This is a problem set on one designed complex. The target is the bacterial Pleckstrin homology domain-containing protein from Bacillaceae, and the binder is a nanobody. Residues are numbered sequentially along each chain as shown.

Target sequence: MRFIAQHPYIKVSRQIKWTEQKIIEEELSLILYEDRIETQFHVHYIRDVWDVSYKSTSAGTGLLYLHTRSGVNAFYVKQNPSQFIDHFIKIKASL
Starting binder sequence: EVQLVESGGGLVQAGGSLRLSCVASGIGSDLLNAAWYRQPPGNERDWVATIVLGITSYADSVKGRFTVSRDNAKNTLYLQMNSLEPEDTATYYCWDQNRNIWGQGTLVTVSS

Predicted structure:
Amino acid sequence: MRFIAQHPYIKVSRQIKWTEQKIIEEELSLILYEDRIETQFHVHYIRDVWDVSYKSTSAGTGLLYLHTRSGVNAFYVKQNPSQFIDHFIKIKASL
Amino acid sequence: EVQLVESGGGLVQAGGSLRLSCVASGIGSDLLNAAWYRQPPGNERDWVATIVLGITSYADSVKGRFTVSRDNAKNTLYLQMNSLEPEDTATYYCWDQNRNIWGQGTLVTVSS
């Protein structure tokens, strides 16, 4: 059980208490293995992942997208995921 | 217990517009990372649009015609659909990615 790369993403949720909203941030990881990417709720086998892309919004933050056969999963990231994406590209090219 | 309920579907003529709503009920759901999908009759479910903290993205087939948005006060996700085409006929589903829950769907039929 050996991962190739990982990249942190932020699960953002809102909690309403009294008369105010509270933003809760939880740091989780995208984990790249030779055959799959693991997230909180899903295992995405590389054969089913069409592409991994990134849309930057400001200095290092943005959205990382997993383009899969079943749809697009979006992940809020606070660090540029270029290394994670580069590893995915290498694995995808070797298939 | 969190539930997503879509509404606003119906029959519309080509070139028309519809606005779909997805209301999240129950403690904990906020639709801060949410998406719209659609399933045309006899076909697989296709991604339509995503919104994460106000950052939007769209499938190529709907860019420029559809707009996803969220009303924080109402805890509601919207899909504004303009310039509808017969190919947009589908059951539209709302998805809360953070909680991995789906709504029951709302049918949109676009007649030529």
């Amino acid at each position: 059980m050996r991962f190739i790369a990982q990249h942190p993403y932020i699960k953002v949720s809102r909690q309403i208490k009294w008369t105010e909203q509270k933003i809760i941030e939880e740091e989780l990881s995208l984990i790249l293995y030779e055959d799959r990417i693991e997230t909180q709720f899903h295992v995405h086998y590389i054969r089913d992942v069409w592409d991994v892309s990134y849309k930057s919004t400001s200095a290092g933050t943005g959205l990382l997208y997993l383009h899969t056969r079943s749809g697009v999963n979006a992940f809020y990231v606070k660090q540029n995921p270029s290394q994670f994406i580069d590893h995915f590209i290498k694995i995808k090219a070797s298939l | 217990e969190v539930q997503l309920v879509e509404s606003g579907g119906g029959l519309v003529q080509a070139g028309g517009s519809l606005r779909l709503s997805c209301v999240a009920s129950g403690i904990g759901s906020d639709l801060l990372n949410a998406a719209w999908y659609r399933q045309p009759p006899g076909n697989e479910r296709d991604w339509v649009a995503t919104i994460v903290l106000g950052i939007t993205s769209y499938a190529d087939s709907v860019k420029g015609r559809f707009t996803v948005s969220r009303d924080n006060a109402k805890n509601t996700l919207y899909l504004q659909m303009n310039s509808l085409e017969p190919e947009d006929t589908a059951t539209y589903y709302c998805w809360d990615q953070n909680r991995n829950i789906w709504g029951q769907g709302t049918l949109v039929t676009v007649s030529s």

Every pose and every verdict below is a structure model's opinion of the interface; nothing here has been measured in a laboratory.

The site on the target combines strand residues K11 to Q15, K55, L63, Y65, H67 and V72 to Y76 with loop residues Q40 to H42, S70 and G71. It offers greasy and aromatic surface, exposed backbone, and positive charge at K11, R14 and K55. In the starting pose, the binder's CDR1 lies by target V12 to R14 and A74, CDR2 by K55, L63, Y65 and Y76, and CDR3 by K11, V12, F41, N73 and A74. Framework residues Y37 and W47 reach target G71 and V72. Each round is compared with the running best, which at first is the starting binder.

Problem. S57F alters CDR2, where S57 rests against target Y65. Where is the S57F variant predicted to stand relative to the running best in binding the target?

Solution. Behind it, by prediction, so the starting binder stays. F57 touches target Y65 and V72, but nearby contacts disappear: Y37 with target G71, I55 with target T57, and the backbone hydrogen bond from T56 to target K55. The larger ring probably gains its contact at its neighbours' expense.

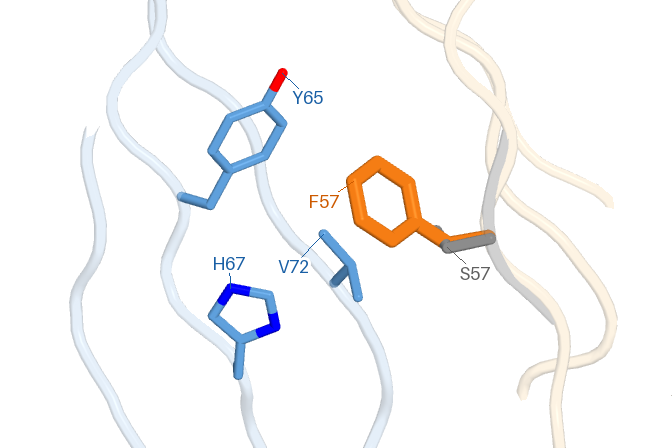
S57F in close-up, the old binder laid onto the new pose, with the old side chain gray, the new one orange and target residues Y65, H67 and V72 blue. Each close-up shows one of several predicted models, with close polar atoms joined by dashes; the text counts only contacts that most of the models share.

Problem. G28Q alters CDR1 at a position with no steady contact to the target. Suppose Q28 were present. Would this be predicted to become a poorer binder?

Solution. No, about as good as before in the model's view, and the running best is unchanged. Q28 finds no steady partner on the target either, which probably explains the indifference.

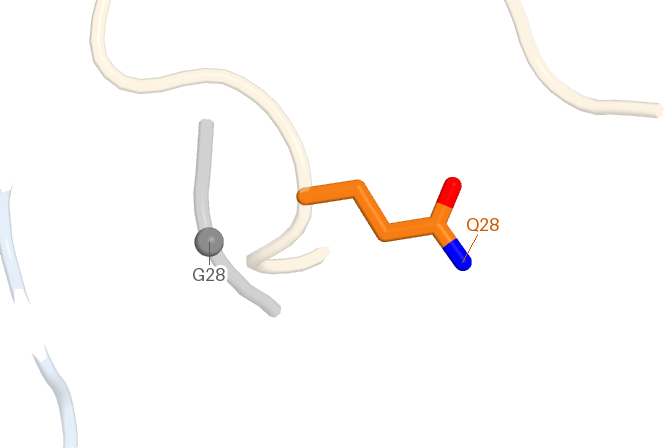
G28Q in close-up, with no target residue near enough to be drawn.

Problem. D30Y/L32I/N33G rewrites three CDR1 positions. D30 touches target S13 and R14 and hydrogen-bonds to the backbone of R14; L32 lies against target V12, S13 and R14; N33 hydrogen-bonds to the backbone of target A74. What is the expected affinity change?

Solution. A large predicted decrease; the running best stands. The model no longer settles on a trustworthy placement, so there are no new contacts to read. Y30 lacks the negative charge that D30 holds near R14, a plausible part of the loss, but three replacements together cannot be told apart.

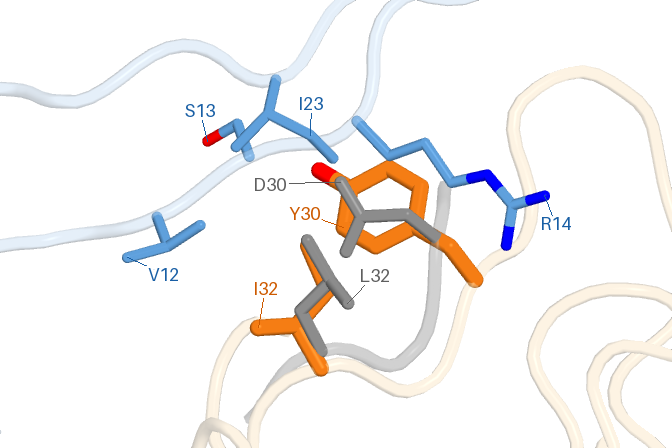
The D30Y and L32I replacements in close-up, with target residues V12, S13, R14 and I23.

Problem. D30Q changes only that aspartate, with its contacts to target S13 and R14 and its hydrogen bond to the R14 backbone. Is D30Q predicted to be harmful or helpful to the complex?

Solution. Harmful, and heavily so by prediction; it is not carried forward. Again the pose cannot be trusted. Glutamine is polar but uncharged, so polarity alone does not seem to be enough beside R14.

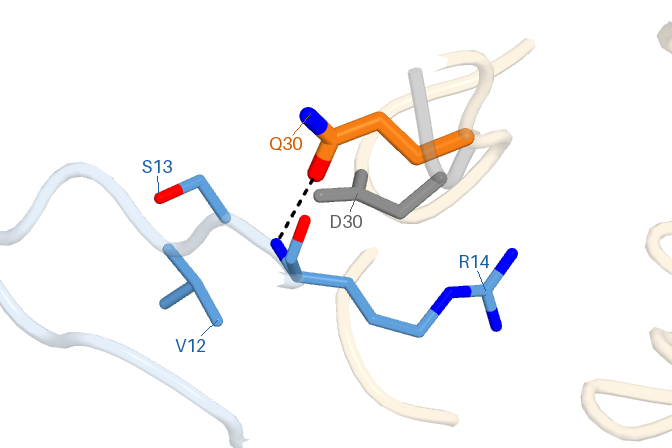
D30Q in close-up, with target residues V12, S13 and R14.

Problem. N33I/A34M/I55T spans CDR1 and CDR2. N33 hydrogen-bonds to the backbone of target A74, A34 has no steady contact, and I55 packs against target K55, T57 and L63. How is the predicted favourability of binding affected?

Solution. It goes down sharply, and the running best remains. The predicted complex loses its definition. T55 is smaller and less greasy than I55, which may weaken the patch near target L63, though the round cannot say which replacement does the damage.

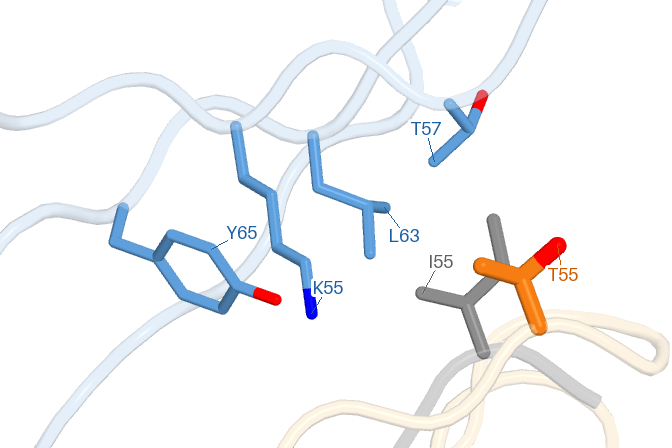
The I55T replacement in close-up, with target residues K55, T57, L63 and Y65.

Problem. D30E keeps the negative charge at position 30 but lengthens the side chain. The old D30 touches target S13 and R14 and hydrogen-bonds to the R14 backbone. Where is D30E predicted to stand relative to the running best?

Solution. Far behind, so D30 is retained. No dependable pose emerges. Since glutamate has the same charge, the extra length is the likely problem: the model seems to want a side chain here that is both acidic and short.

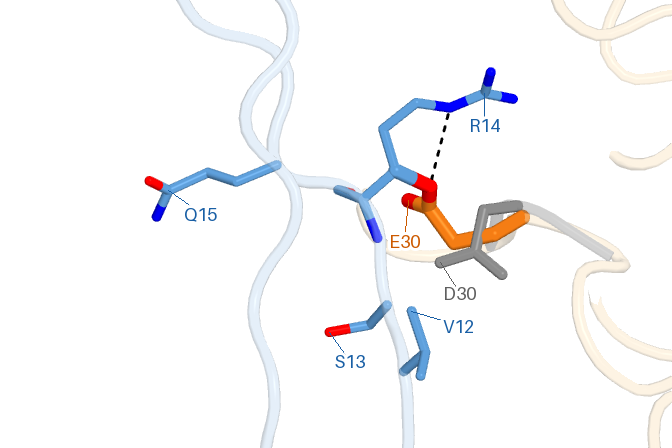
D30E in close-up, with target residues V12, S13, R14 and Q15.

Problem. D30L/N98D/N100V joins CDR1 to CDR3. D30 has the contacts just described. N98 touches target K11, receives or gives a backbone hydrogen bond there, and uses its side chain to bond the backbone of target V12; N100 rests on target F41. Suppose all three were present. Would the binder be predicted to become poorer?

Solution. Yes, much poorer, and the running best holds. The model cannot place this variant with confidence. L30 removes the acid beside R14, in line with the other losses at position 30, but the shares of D98 and V100 stay unknown.

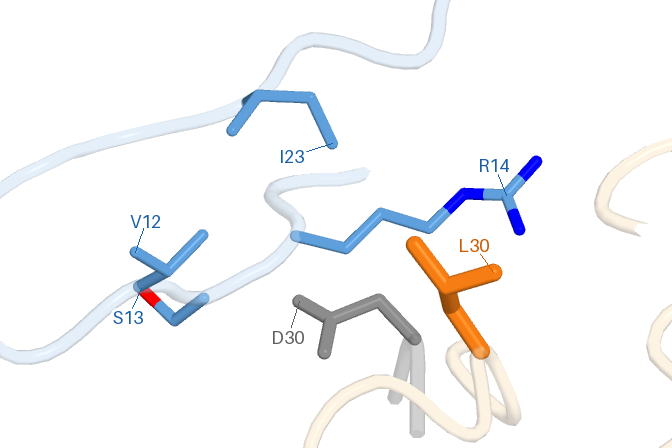
The D30L replacement in close-up, with target residues V12, S13, R14 and I23.

Problem. N100E, in CDR3, replaces an asparagine that packs against target F41. What affinity change is expected?

Solution. None to speak of, by prediction, and the running best is kept. E100 turns from F41 to target H42, touching it and hydrogen-bonding to it. One contact probably pays for the other.

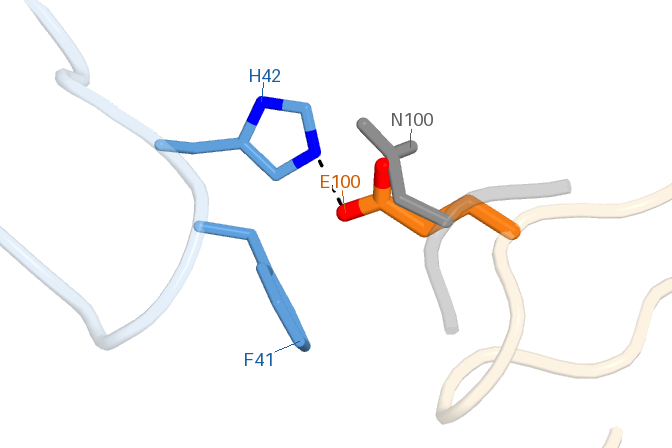
N100E in close-up, with target residues F41 and H42.

Problem. S57D returns to the CDR2 serine beside target Y65, this time with an acid. Is S57D predicted to be harmful or helpful?

Solution. Neither; it comes out roughly neutral and is not carried forward. D57 forms a salt bridge with target K55 and a hydrogen bond with Y65. L32 also gains target I23 and I55 gains Y76, while N100 loses F41. The new charge pairing is reasonable chemistry, yet the contacts do not explain why it brings no predicted benefit.

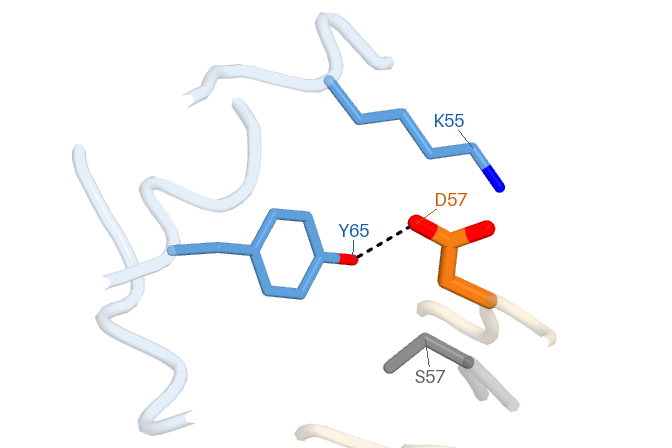
S57D in close-up, with target residues K55 and Y65.

Problem. N33D/V52L/R99K touches all three CDRs. N33 hydrogen-bonds to the backbone of target A74, V52 packs on target L63, and R99 only grazes S13 and F41. How is the predicted favourability of binding affected?

Solution. It drops a long way; the running best stays. L52 spreads over target L63, A74, F75 and Y76, but D33 merely brushes A74 and K99 has no steady contact. The lost hydrogen bond at position 33 may contribute, and the wider greasy contact evidently does not rescue the design.

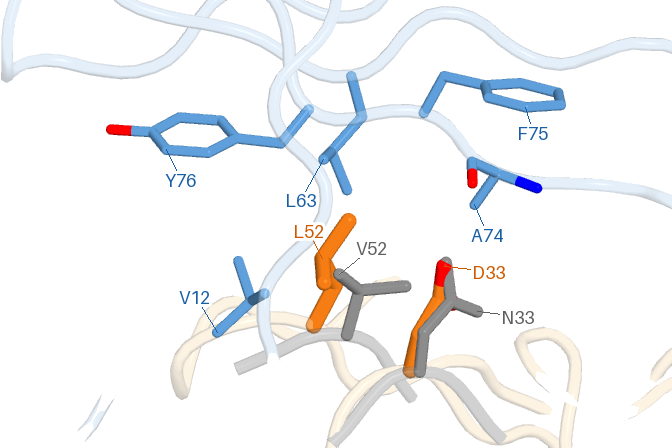
The V52L and N33D replacements in close-up, with target residues V12, L63, A74, F75 and Y76.

Problem. N33S/T50S/V52L keeps position 33 polar but smaller. N33 bonds the backbone of target A74, T50 lightly meets A74, and V52 packs on L63. Where is this variant predicted to stand relative to the running best?

Solution. Far behind, so nothing changes. L52 reaches target L63, F75 and Y76, while S33 and S50 hold nothing steadily. T56 loses its backbone bond to target K55, and Q97 its packing on N73. Serine is probably too short to replace N33's contact, but the three effects remain entangled.

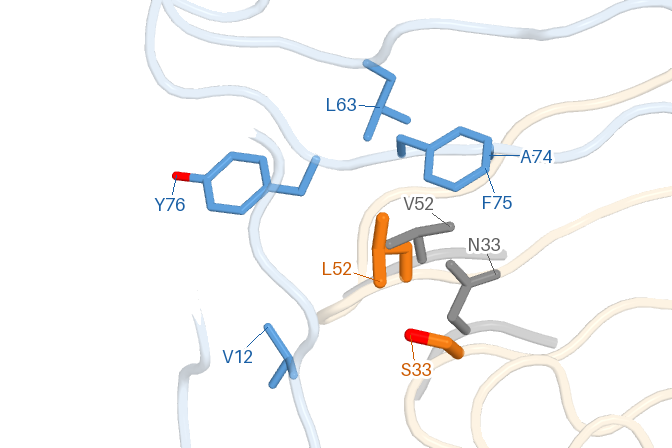
The V52L and N33S replacements in close-up, with target residues V12, L63, A74, F75 and Y76.

Problem. N100D puts a short acid at the CDR3 position that packs on target F41. Suppose D100 were present. Would the binder be predicted to become poorer?

Solution. No, a better one, and N100D becomes part of the running best. D100 still packs on F41, and D30 loses its contact with target S13. The listed contacts do not account for the gain; a negative charge near target H42 may help, but that is only an inference.

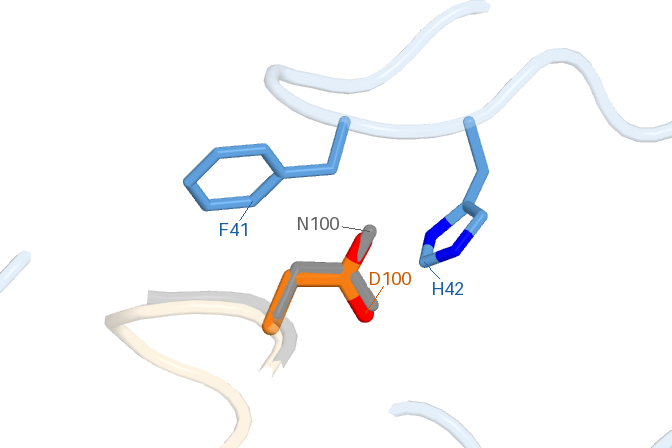
N100D in close-up, with target residues F41 and H42.

Problem. L53E, made on the D100 design, exchanges a greasy CDR2 residue that packs on target V12 and Y76 for an acid. What is the expected affinity change?

Solution. A decrease, by prediction, so L53 stays for now. E53 touches the same two target residues, and S57 gains a hydrogen bond to Y65. Setting a charge against greasy V12 is a likely cost.

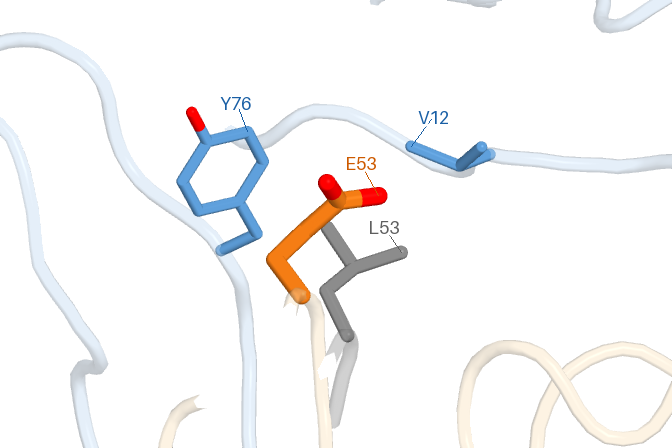
L53E in close-up, with target residues V12 and Y76.

Problem. N33I/L53E/S57F combines three positions. N33 bonds the backbone of target A74, L53 packs on V12 and Y76, and S57 rests on Y65. Is the combination predicted to be harmful or helpful?

Solution. Helpful; all three join D100 in the running best. I33 packs on target A74 and Y76, E53 touches and hydrogen-bonds to Y76, and F57 covers Y65, H67 and V72. Y37 now bonds the S70 backbone and W47 adds S70 and G71, while D30 and L32 give up some packing. L53E and S57F each look worse alone in earlier backgrounds, so the benefit seems to depend on the combination; no single replacement earns the credit.

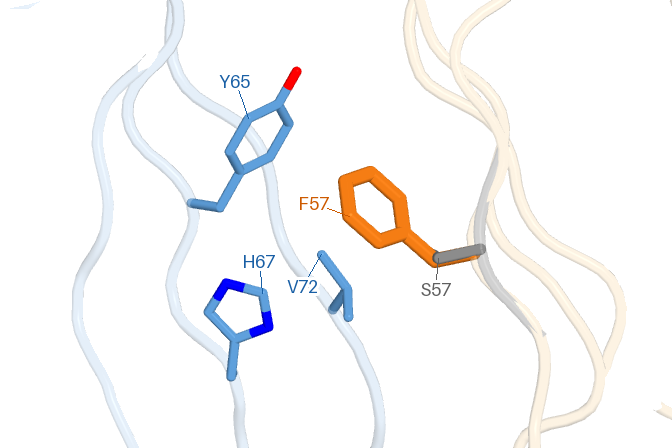
The S57F replacement in close-up, the old binder laid onto the new pose, with target residues Y65, H67 and V72.

Problem. Q97F alters CDR3, where Q97 packs on target N73 and hydrogen-bonds to the backbone of A74. How is the predicted favourability of binding affected?

Solution. It falls steeply, and Q97 is kept. The model loses confidence in the pose. Phenylalanine's side chain cannot make the hydrogen bond that glutamine makes, a likely reason for the fall.

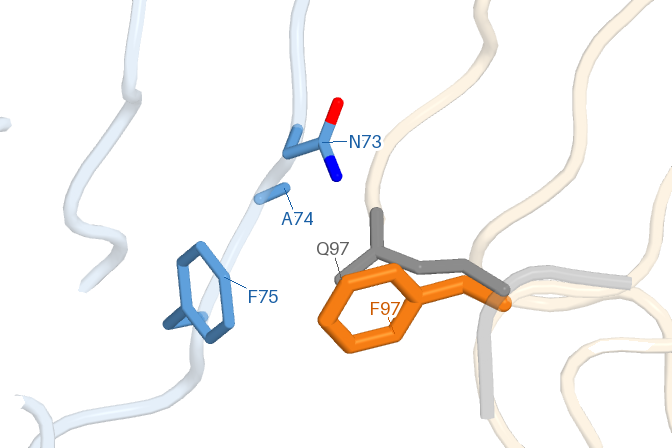
Q97F in close-up, the variant laid onto the earlier design's pose, with target residues N73, A74 and F75.

Problem. D100V removes the acid at position 100, which in the current pose packs on target F41 and hydrogen-bonds to H42. Where is D100V predicted to stand relative to the running best?

Solution. Far behind; D100 remains. V100 still packs on F41, but the bond to H42 is gone, as is W95's packing on that histidine. Greasy contact with F41 is apparently not enough, and the polar link to H42 probably matters.

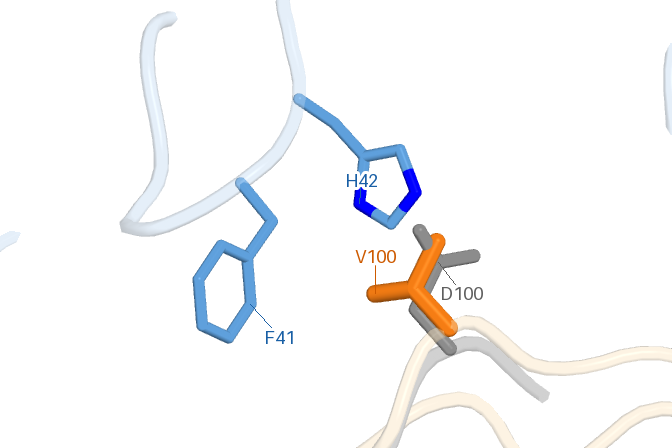
D100V in close-up, with target residues F41 and H42.

Problem. E53D shortens the CDR2 acid that touches and hydrogen-bonds to target Y76. Suppose D53 were present. Would the binder be predicted to become poorer?

Solution. No, about as good as before, and E53 stays in the running best. D53 only skims target L63 and Y76, and T50 loses its packing on V72. The bond to Y76 therefore looks dispensable in this background.

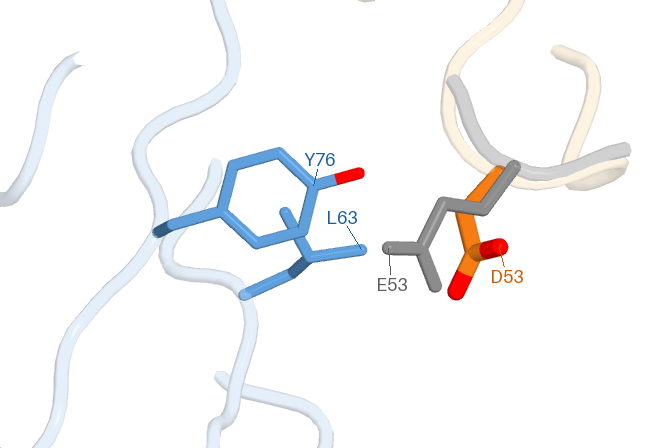
E53D in close-up, with target residues L63 and Y76.

Problem. L32I/N98K/R99K changes CDR1 and CDR3. L32 packs on target V12; N98 touches K11, with a backbone hydrogen bond to it and a side-chain bond to the V12 backbone; R99 hydrogen-bonds to S13. What affinity change is expected?

Solution. None to speak of, by prediction, and the running best is unchanged. K98 keeps both hydrogen bonds and adds packing on V12, which may offset the weak contacts of I32 with target Y76 and K99 with F41. Elsewhere I27 gains I16 and V52 gains Y65, while T50 loses its bond to the V72 backbone.

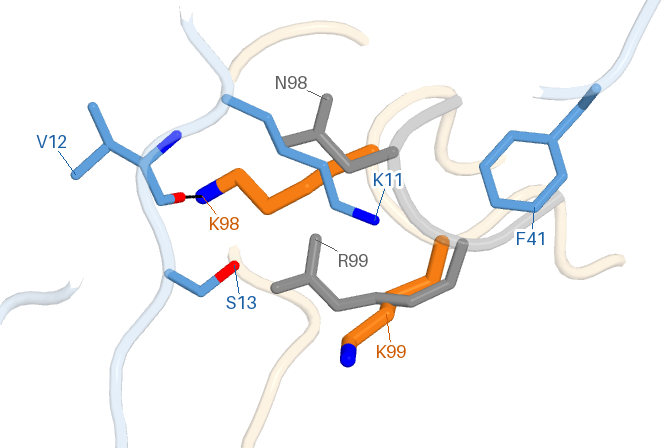
The N98K and R99K replacements in close-up, with target residues K11, V12, S13 and F41.

Problem. I33R/E53D/W95M changes one residue in each CDR. I33 packs on target A74 and Y76, E53 touches and hydrogen-bonds to Y76, and W95 packs on H42. Is this predicted to be harmful or helpful?

Solution. Strongly harmful, so the running best stands. No reliable pose is left. E53D is tolerated alone, so suspicion falls on R33, which puts a charge where a greasy residue packs, and on M95, which lacks tryptophan's aromatic ring; the round cannot separate them.

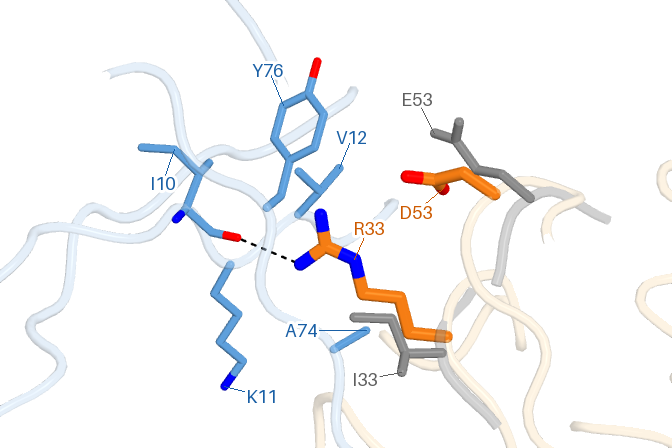
The I33R and E53D replacements in close-up, with target residues I10, K11, V12, A74 and Y76.

The overall best is the starting binder with N33I/L53E/S57F/N100D, predicted to be far better than the start and to have a confidently placed interface.

Final binder sequence: EVQLVESGGGLVQAGGSLRLSCVASGIGSDLLIAAWYRQPPGNERDWVATIVEGITFYADSVKGRFTVSRDNAKNTLYLQMNSLEPEDTATYYCWDQNRDIWGQGTLVTVSS

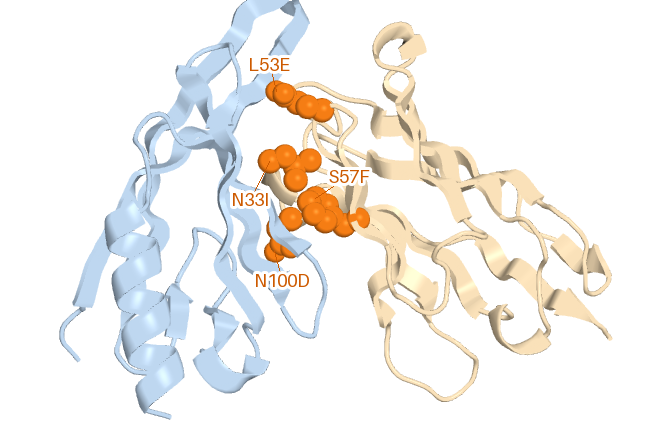
The whole final complex, with the target pale blue, the binder pale orange and the side chains that differ from the start shown as orange spheres.

What does this target want from a binder? The predictions favor a short acid at position 30, bonded to the backbone of target R14: glutamine and glutamate each fail there alone, and tyrosine and leucine fail in company. They favor an acid at position 100 near target F41 and H42. Aspartate is the better choice in the starting background, where glutamate is merely neutral, and valine is costly once D100 is in place. At position 97 they favor glutamine, which reaches the A74 backbone, over phenylalanine.

In the final design, I33 and F57 cover greasy and aromatic surface around target Y65, V72, A74 and Y76, while E53 meets Y76. This trio is best treated as a set, since L53E and S57F lose ground alone and N33I is never tried alone. Position 53 then accepts either acid.

N98 holds target K11 and V12, and lysine there is tolerated in company. W95 beside H42 is worth keeping, though the evidence comes from a mixed round. V52L appears only in losing combinations, so its own effect is unknown. Position 28 looks free to vary. Above all, the predictions advise against removing or lengthening the acid at 30, giving up the polar side chain at 97, or trusting added contacts alone to signal a better binder.